Sequence variants of a nanobody against limonene-1,2-epoxide hydrolase

The target, limonene-1,2-epoxide hydrolase: MTNNKRTIQKYMEGFRETDREKIQSCLTDDVEWEIPGLFHSRGRAAFNNHIVDPGFAGNPIISVTRMTEENDVVIAEGTVLATREDGTSLPLAFCDVFELENGKIRRLTSYLMETGKPASCSGV

The starting binder, a 116-residue nanobody: QLQLVESGGGLVQAGGSLRLSCTASGSTGSLGWFRQGPGKEREFVAVIFGGNGETYYVDSVKGRFTISRDNAKNTLYLQMNSLKSEDTAVYYCAALYFILGFVPYWGKGTRVTVSS

Modelled complex:
């Protein structure tokens, strides 16, 4: 396990525990977060806005199924099962691209999609 | 099955104001506004975060638009002042679930036309 992959493991554990300090310790001061075509933020304070969402109950179930690393880039793939306040489930698949600097996340590009929706058999 | 219903769009002269509303049918975390102008891609306008209530705006609307929410009515607002022809678009309410990124859930949109 490389040092960069250990940082991503710690980052994911922070989300599993809703541990803001653990998550923040994985980030550079000038960390950037991008969701392509939708959203871009800069800095630790802006990133902190994304850690706790009051629309969810309890802690998410996060499974990291693969981490691939080349140079200082780690790609983490996996799933999240979150529970909304009304008790409904939100199953997601993610692919996060982490660019690291000195073992800390400098840039995150997030790709998420909802999974588990009933299939429609008409019209496709 | 979250539903988002926008209202308050219409025709307004440049320099005028409109207030958009969006009522959510269920629990939401963060809420935002996006817009799609003629021949353009949908773009971010503003968000109000569910956690700390902080707001973010795209630069082109800063100082002119104000996002707010009324949790008792489960309603999101966008106050749009000093409107310009460039603000002409279909405006979409979005529920944003922030977990390792975000997943937007869209309303059907409300049209805003700014005439000179």
């Amino acid at each position: 396990m490389t040092n960069n992959k250990r940082t991503i493991q710690k980052y994911m554990e922070g989300f599993r525990e809703t541990d803001r300090e653990k998550i923040q310790s994985c980030l550079t001061d000038d960390v950037e977060w991008e969701i392509p075509g939708l959203f871009h933020s800069r800095g630790r304070a802006a990133f902190n806005n994304h850690i706790v969402d009051p629309g969810f109950a309890g802690n998410p179930i996060i499974s990291v199924t693969r981490m691939t690393e080349e140079n200082d880039v780690v790609i983490a793939e996996g799933t999240v099962l979150a529970t909304r306040e009304d008790g409904t489930s939100l199953p997601l698949a993610f692919c996060d691209v982490f660019e690291l600097e000195n073992g800390k996340i400098r840039r995150l590009t997030s790709y998420l999609m909802e999974t588990g929706k009933p299939a429609s058999c008409s019209g496709v | 099955q979250l539903q988002l219903v926008e209202s308050g769009g219409g025709l307004v002269q440049a320099g005028g104001s409109l207030r958009l509303s969006c009522t959510a049918s269920g629990s939401t975390g963060s809420l935002g506004w996006f817009r799609q102008g003629p021949g353009k891609e949908r773009e971010f306008v503003a968000v109000i975060f569910g956690g700390n209530g902080e707001t973010y705006y795209v630069d082109s609307v800063k100082g002119r638009f104000t996002i707010s929410r009324d949790n008792a009515k489960n309603t999101l607002y966008l106050q749009m002042n000093s409107l310009k022809s460039e603000d002409t678009a279909v405006y979409y309410c979005a529920a944003l679930y922030f977990i390792l990124g975000f997943v937007p859930y869209w309303g059907k949109g409300t049209r805003v036309t700014v005439s000179s």

The site on the target includes a hydrophobic cluster (Met12, Phe15, Ile62, Val80, Phe94), a nonpolar strand surface (Ile35, Leu38, Phe39) and polar residues such as Asn49, Asp53, Arg84 and Glu85. Numbering is sequential along each chain and follows no antibody scheme.

All structures and outcomes here are computed predictions, not measurements. Each mutant is built from and compared with the parent, the best design so far.

1. L100S replaces a binder leucine that nestles against target Met12, Phe15, Ile62, Val80 and Phe94, with a backbone hydrogen bond to Ser110. With L100S, the binder is predicted to bind far less avidly. No reliable pose emerges, but a small polar serine probably cannot fill this greasy pocket.

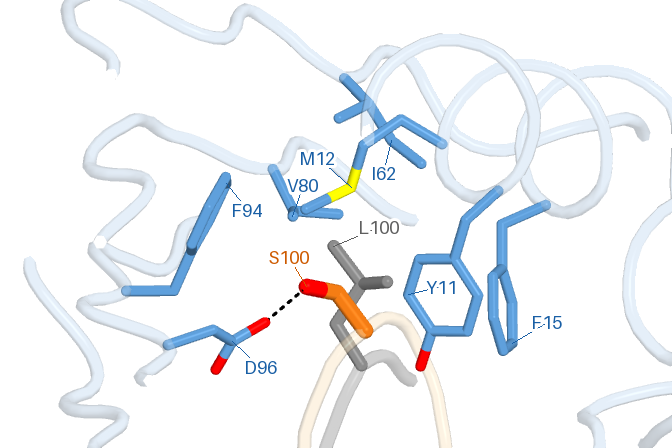
L100S, with the old side chain gray, the new one orange, and target residues including Met12, Phe15 and Phe94 blue. Only one of the repeated predictions is pictured each time, with dashes for its possible hydrogen bonds; a bond that most other predictions lack is treated as absent in the text.

2. E54A removes a binder glutamate that hydrogen-bonds to target Asn49. The variant is modelled as equivalent to the parent and is not kept. Alanine only grazes Asn49, suggesting that the bond contributes little.

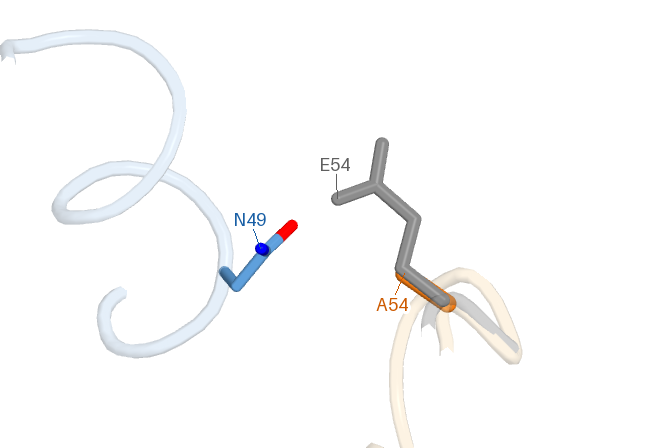
E54A beside target Asn49.

3. G29R puts arginine in place of a binder glycine that brushes target Asp53 and Gly55. The way I see it, G29R is a predicted loss for binding. The mutant's placement is uncertain, so contacts offer no explanation; the loop may need glycine's small size or flexibility.

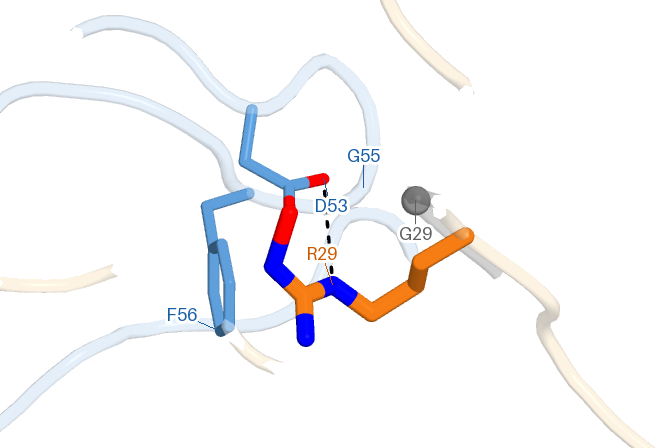
G29R with target Asp53, Gly55 and Phe56.

4. G51N + Y97F changes binder Gly51, which skims target Val52 and Pro54, and binder Tyr97, which rests on target Phe56, Arg84 and Leu90. The variant's computed affinity is on par with the parent's, so neither mutation is kept. Asn51 leans on Pro54, while Phe97 retains Phe56 and Arg84 but leaves Leu90. The effects may be small or may cancel.

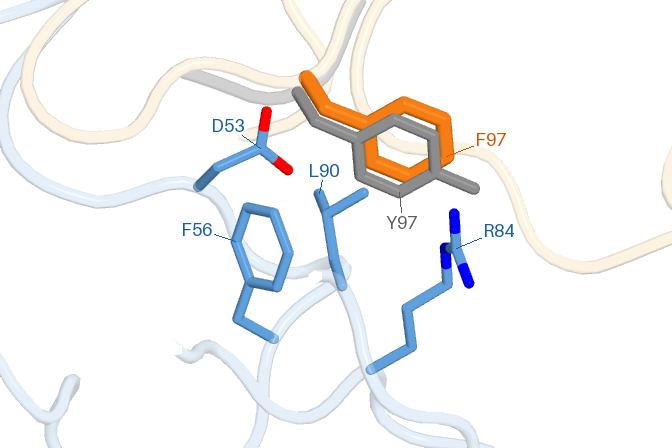
Y97F with target Phe56, Arg84 and Leu90.

5. Y56M replaces a binder tyrosine in marginal contact with target Ala46 and Asn49. In silico, Y56M is expected to raise affinity, and this mutant becomes the parent. Met56 lies against target Phe39, so a flexible nonpolar chain may reach packing that the rigid ring misses.

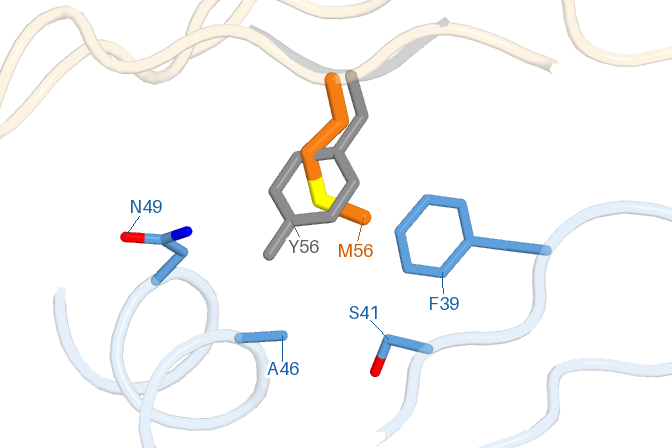
Y56M with target Phe39, Ser41, Ala46 and Asn49.

6. N52G removes a binder side chain that hydrogen-bonds to target Asn49. With N52G, the binder is predicted to bind much as before, and the parent stays. Gly52 makes no persistent contact, and binder Glu54 also loses its bond to Asn49. Such bonds may be worth little because water can replace them.

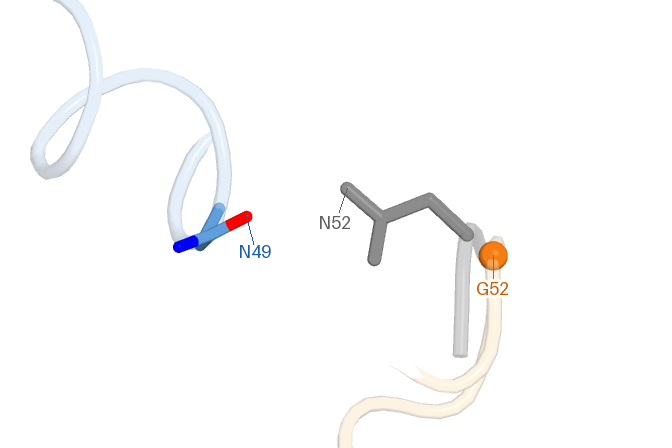
N52G beside target Asn49.

7. N52L exchanges the same binder asparagine, bonded to target Asn49, for a nonpolar residue of similar size. The variant behaves as the parent's equal in the prediction and is set aside. Leu52 finds no lasting partner, again suggesting that this position adds little.

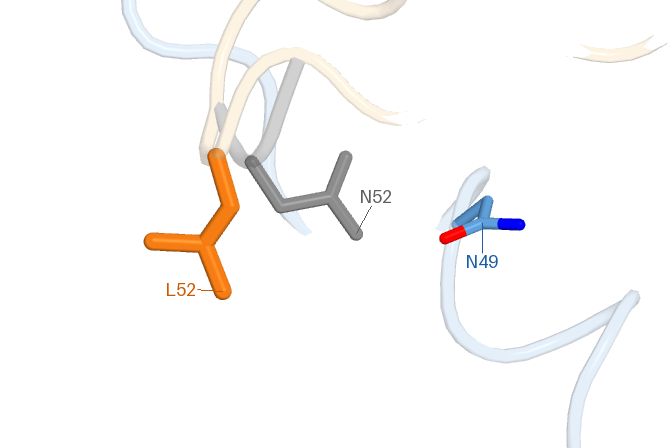
N52L beside target Asn49.

8. S27Y enlarges a binder serine that has no stable contact with the target. As I read it, S27Y is a predicted gain for binding, and it joins Y56M in the parent. Tyr27 only skims target Asp53, Gly55 and Glu85. However, binder Thr28 now hydrogen-bonds to Glu85 through backbone and side chain, and binder Ser30 bonds to Asp53. Binder Phe98 and Leu100 lose their backbone bonds to target Asp53 and Ser110, respectively. The ring probably helps indirectly, by positioning its loop.

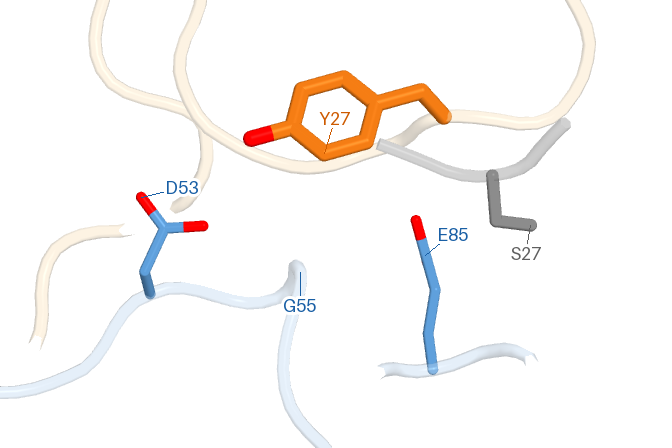
S27Y with target Asp53, Gly55 and Glu85.

9. E54A, now on the updated parent, again removes the binder glutamate bonded to target Asn49. In silico, predicted affinity is level with that of the parent, which stays. Ala54 hardly reaches Asn49, so the bond looks dispensable in this background too.

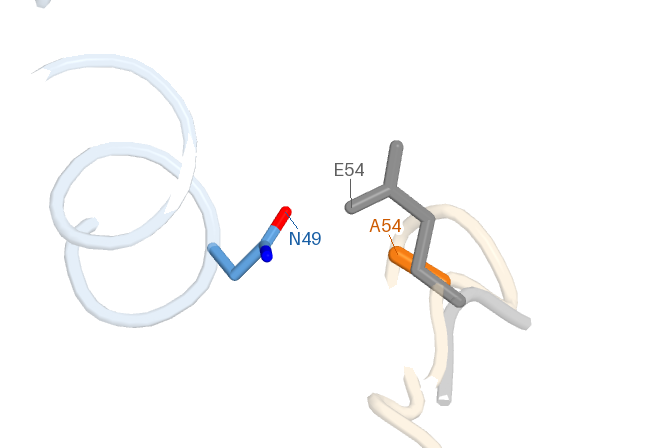
E54A near target Asn49.

10. T28K replaces the binder threonine whose backbone and side chain hydrogen-bond to target Glu85. T28K is not expected to alter affinity, and threonine stays. Lys28 keeps the backbone bond and lies along target Pro54 and Glu85, which may compensate for the lost side-chain bond. Binder Phe49 also gains contact with target Phe39.

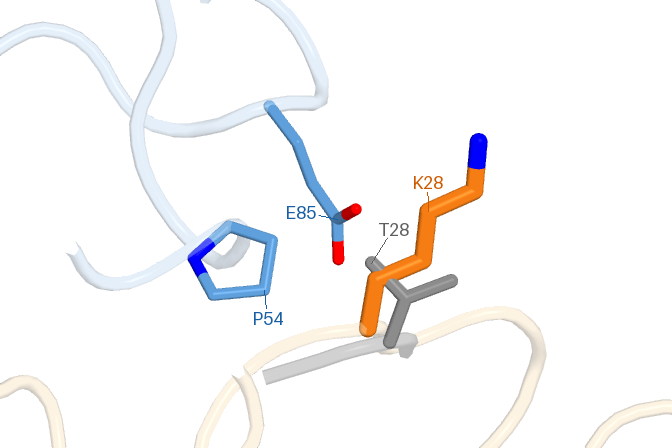
T28K with target Pro54 and Glu85.

11. Y105A truncates a binder tyrosine that hydrogen-bonds to target Arg84 and Glu114. With Y105A, the modelled binder may well bind just as before, and the parent is retained. Ala105 has no regular contact, while binder Val103 settles against target Leu92. Either the bonds matter little or this packing offsets them.

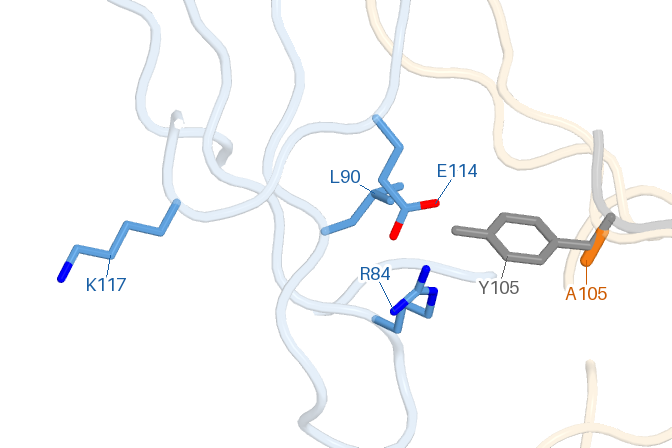
Y105A with target Arg84, Leu90 and Glu114.

12. F102A removes a binder ring that sits against target Ile35, Leu38 and Phe39. The variant is modelled as an improved binder and becomes the parent. Ala102 retains only Ile35. Binder Val103 gains packing with target Leu92, but it also does so in Y105A without a net benefit, so the contacts do not readily explain the result. Perhaps the ring crowds its loop.

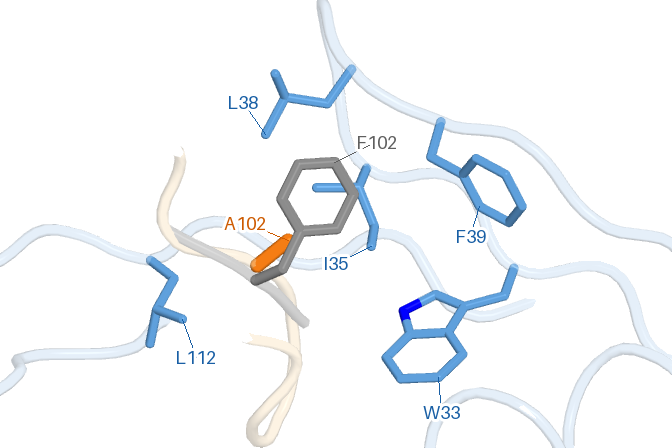
F102A with target Ile35, Leu38 and Phe39.

13. G101M adds a side chain to a binder glycine lightly touching target Trp33, Ile35, Ser110 and Leu112. To my eye, G101M is a large predicted loss for binding. Met101 presses on target Phe94 and Leu112, and binder Ile99 and Val103 pick up target Ala82 and Leu90, respectively. Yet binder Leu100 loses target Val80, and binder Ala102 loses target Ile35. The added bulk probably shifts the loop out of its best fit.

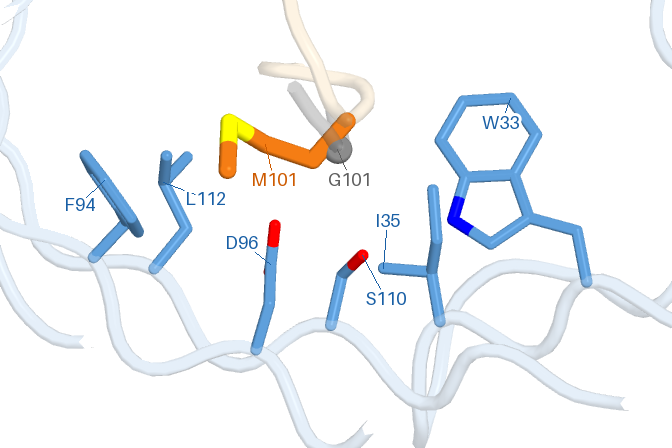
G101M with target Trp33, Ile35, Phe94 and Leu112.

14. F98N replaces a binder ring that, in this parent, rests on target Ile35 and His50. The variant's computed affinity declines relative to the parent's. Asn98 contacts target His50 and Asp53 and makes a backbone hydrogen bond to the latter, but neither it nor binder Ala102 holds Ile35. The polar gain apparently cannot repay the lost nonpolar packing.

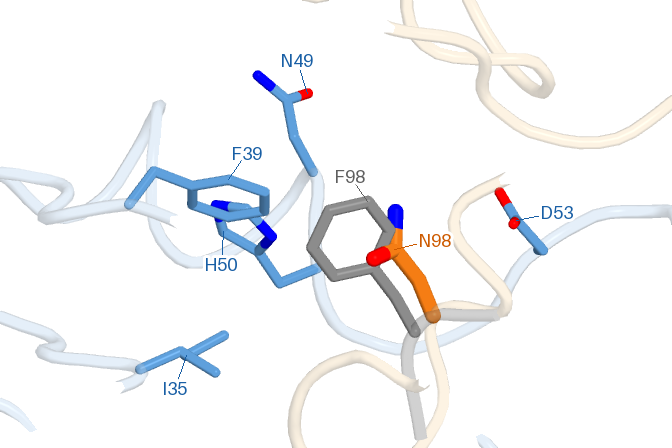
F98N with target Ile35, His50 and Asp53.

15. Y27Q replaces the binder tyrosine that grazes target Asp53, Gly55 and Glu85. In silico, Y27Q is expected to lower affinity. Gln27 has no consistent contact, and binder Thr28 loses its hydrogen bonds to target Glu85 and the Pro54 backbone. Binder Phe98 gains a backbone bond to target Asp53, and binder Ile99 meets target Ala82, apparently without making up the difference. This supports the idea that the ring organizes its loop.

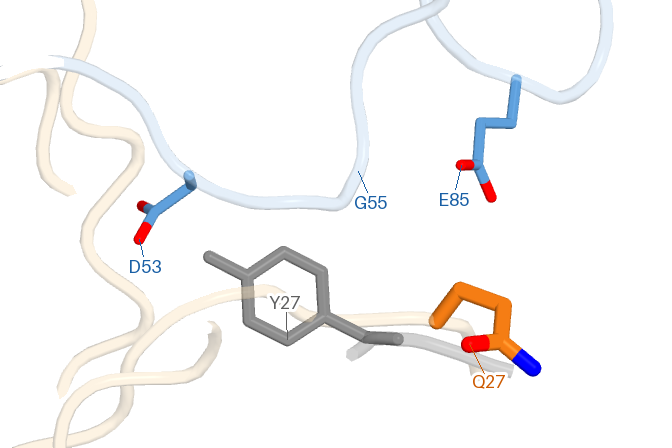
Y27Q with target Asp53, Gly55 and Glu85.

16. E54A + I99T changes binder Glu54, bonded to target Asn49, and binder Ile99, seated against target Phe56, Pro60 and Val80. With E54A + I99T, the binder is predicted to bind more avidly, and both mutations are kept. Ala54 just brushes Asn49, Thr99 retains only Phe56, and binder Tyr97 regains target Leu90. A smaller residue at 99 may let the loop settle. E54A is neutral in earlier parents, but I99T is never tested alone, so the gain belongs to the pair.

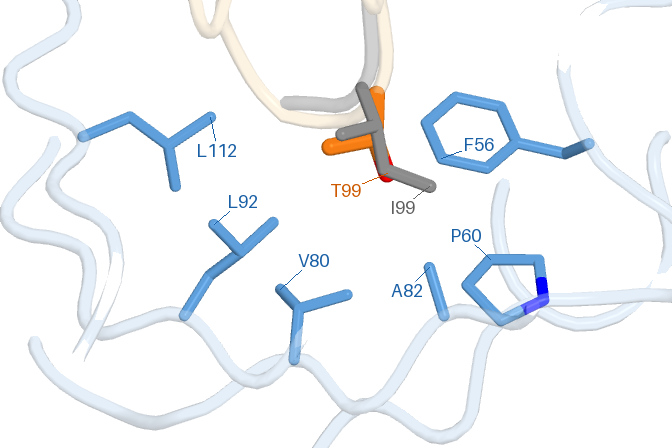
I99T with target Phe56, Pro60 and Val80.

The best design of the series carries S27Y + E54A + Y56M + I99T + F102A. Its predicted binding is far better than the starting design's, and its interface is modelled with confidence.

Its sequence: QLQLVESGGGLVQAGGSLRLSCTASGYTGSLGWFRQGPGKEREFVAVIFGGNGATMYVDSVKGRFTISRDNAKNTLYLQMNSLKSEDTAVYYCAALYFTLGAVPYWGKGTRVTVSS

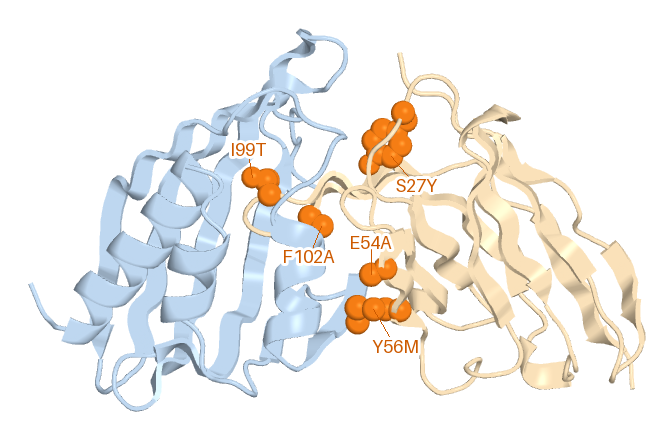
The whole final complex, with the target pale blue, the binder pale orange and the side chains that differ from the start as orange spheres.

Against this target, the predictions favor a hydrophobic anchor on a loop with little spare bulk. Binder Leu100 occupies the pocket formed by target Met12, Phe15, Ile62, Val80 and Phe94, and an aromatic residue suits position 98, which ends up against target Trp33, Phe39 and His50. Their neighbors do best small: glycine at 101, alanine at 102 and possibly threonine at 99.

Elsewhere on the binder, the predictions favor tyrosine at 27, which accompanies hydrogen bonds from Thr28 and Ser30 to target Glu85 and Asp53. They also prefer methionine to tyrosine at 56, although its final partner is target Ser41 instead of Phe39. Side-chain hydrogen bonds from binder positions 52, 54 and 105 appear optional. The changes to avoid are small polar replacements at 98 or 100, bulky side chains at Gly29 or Gly101, and loss of the ring at 27.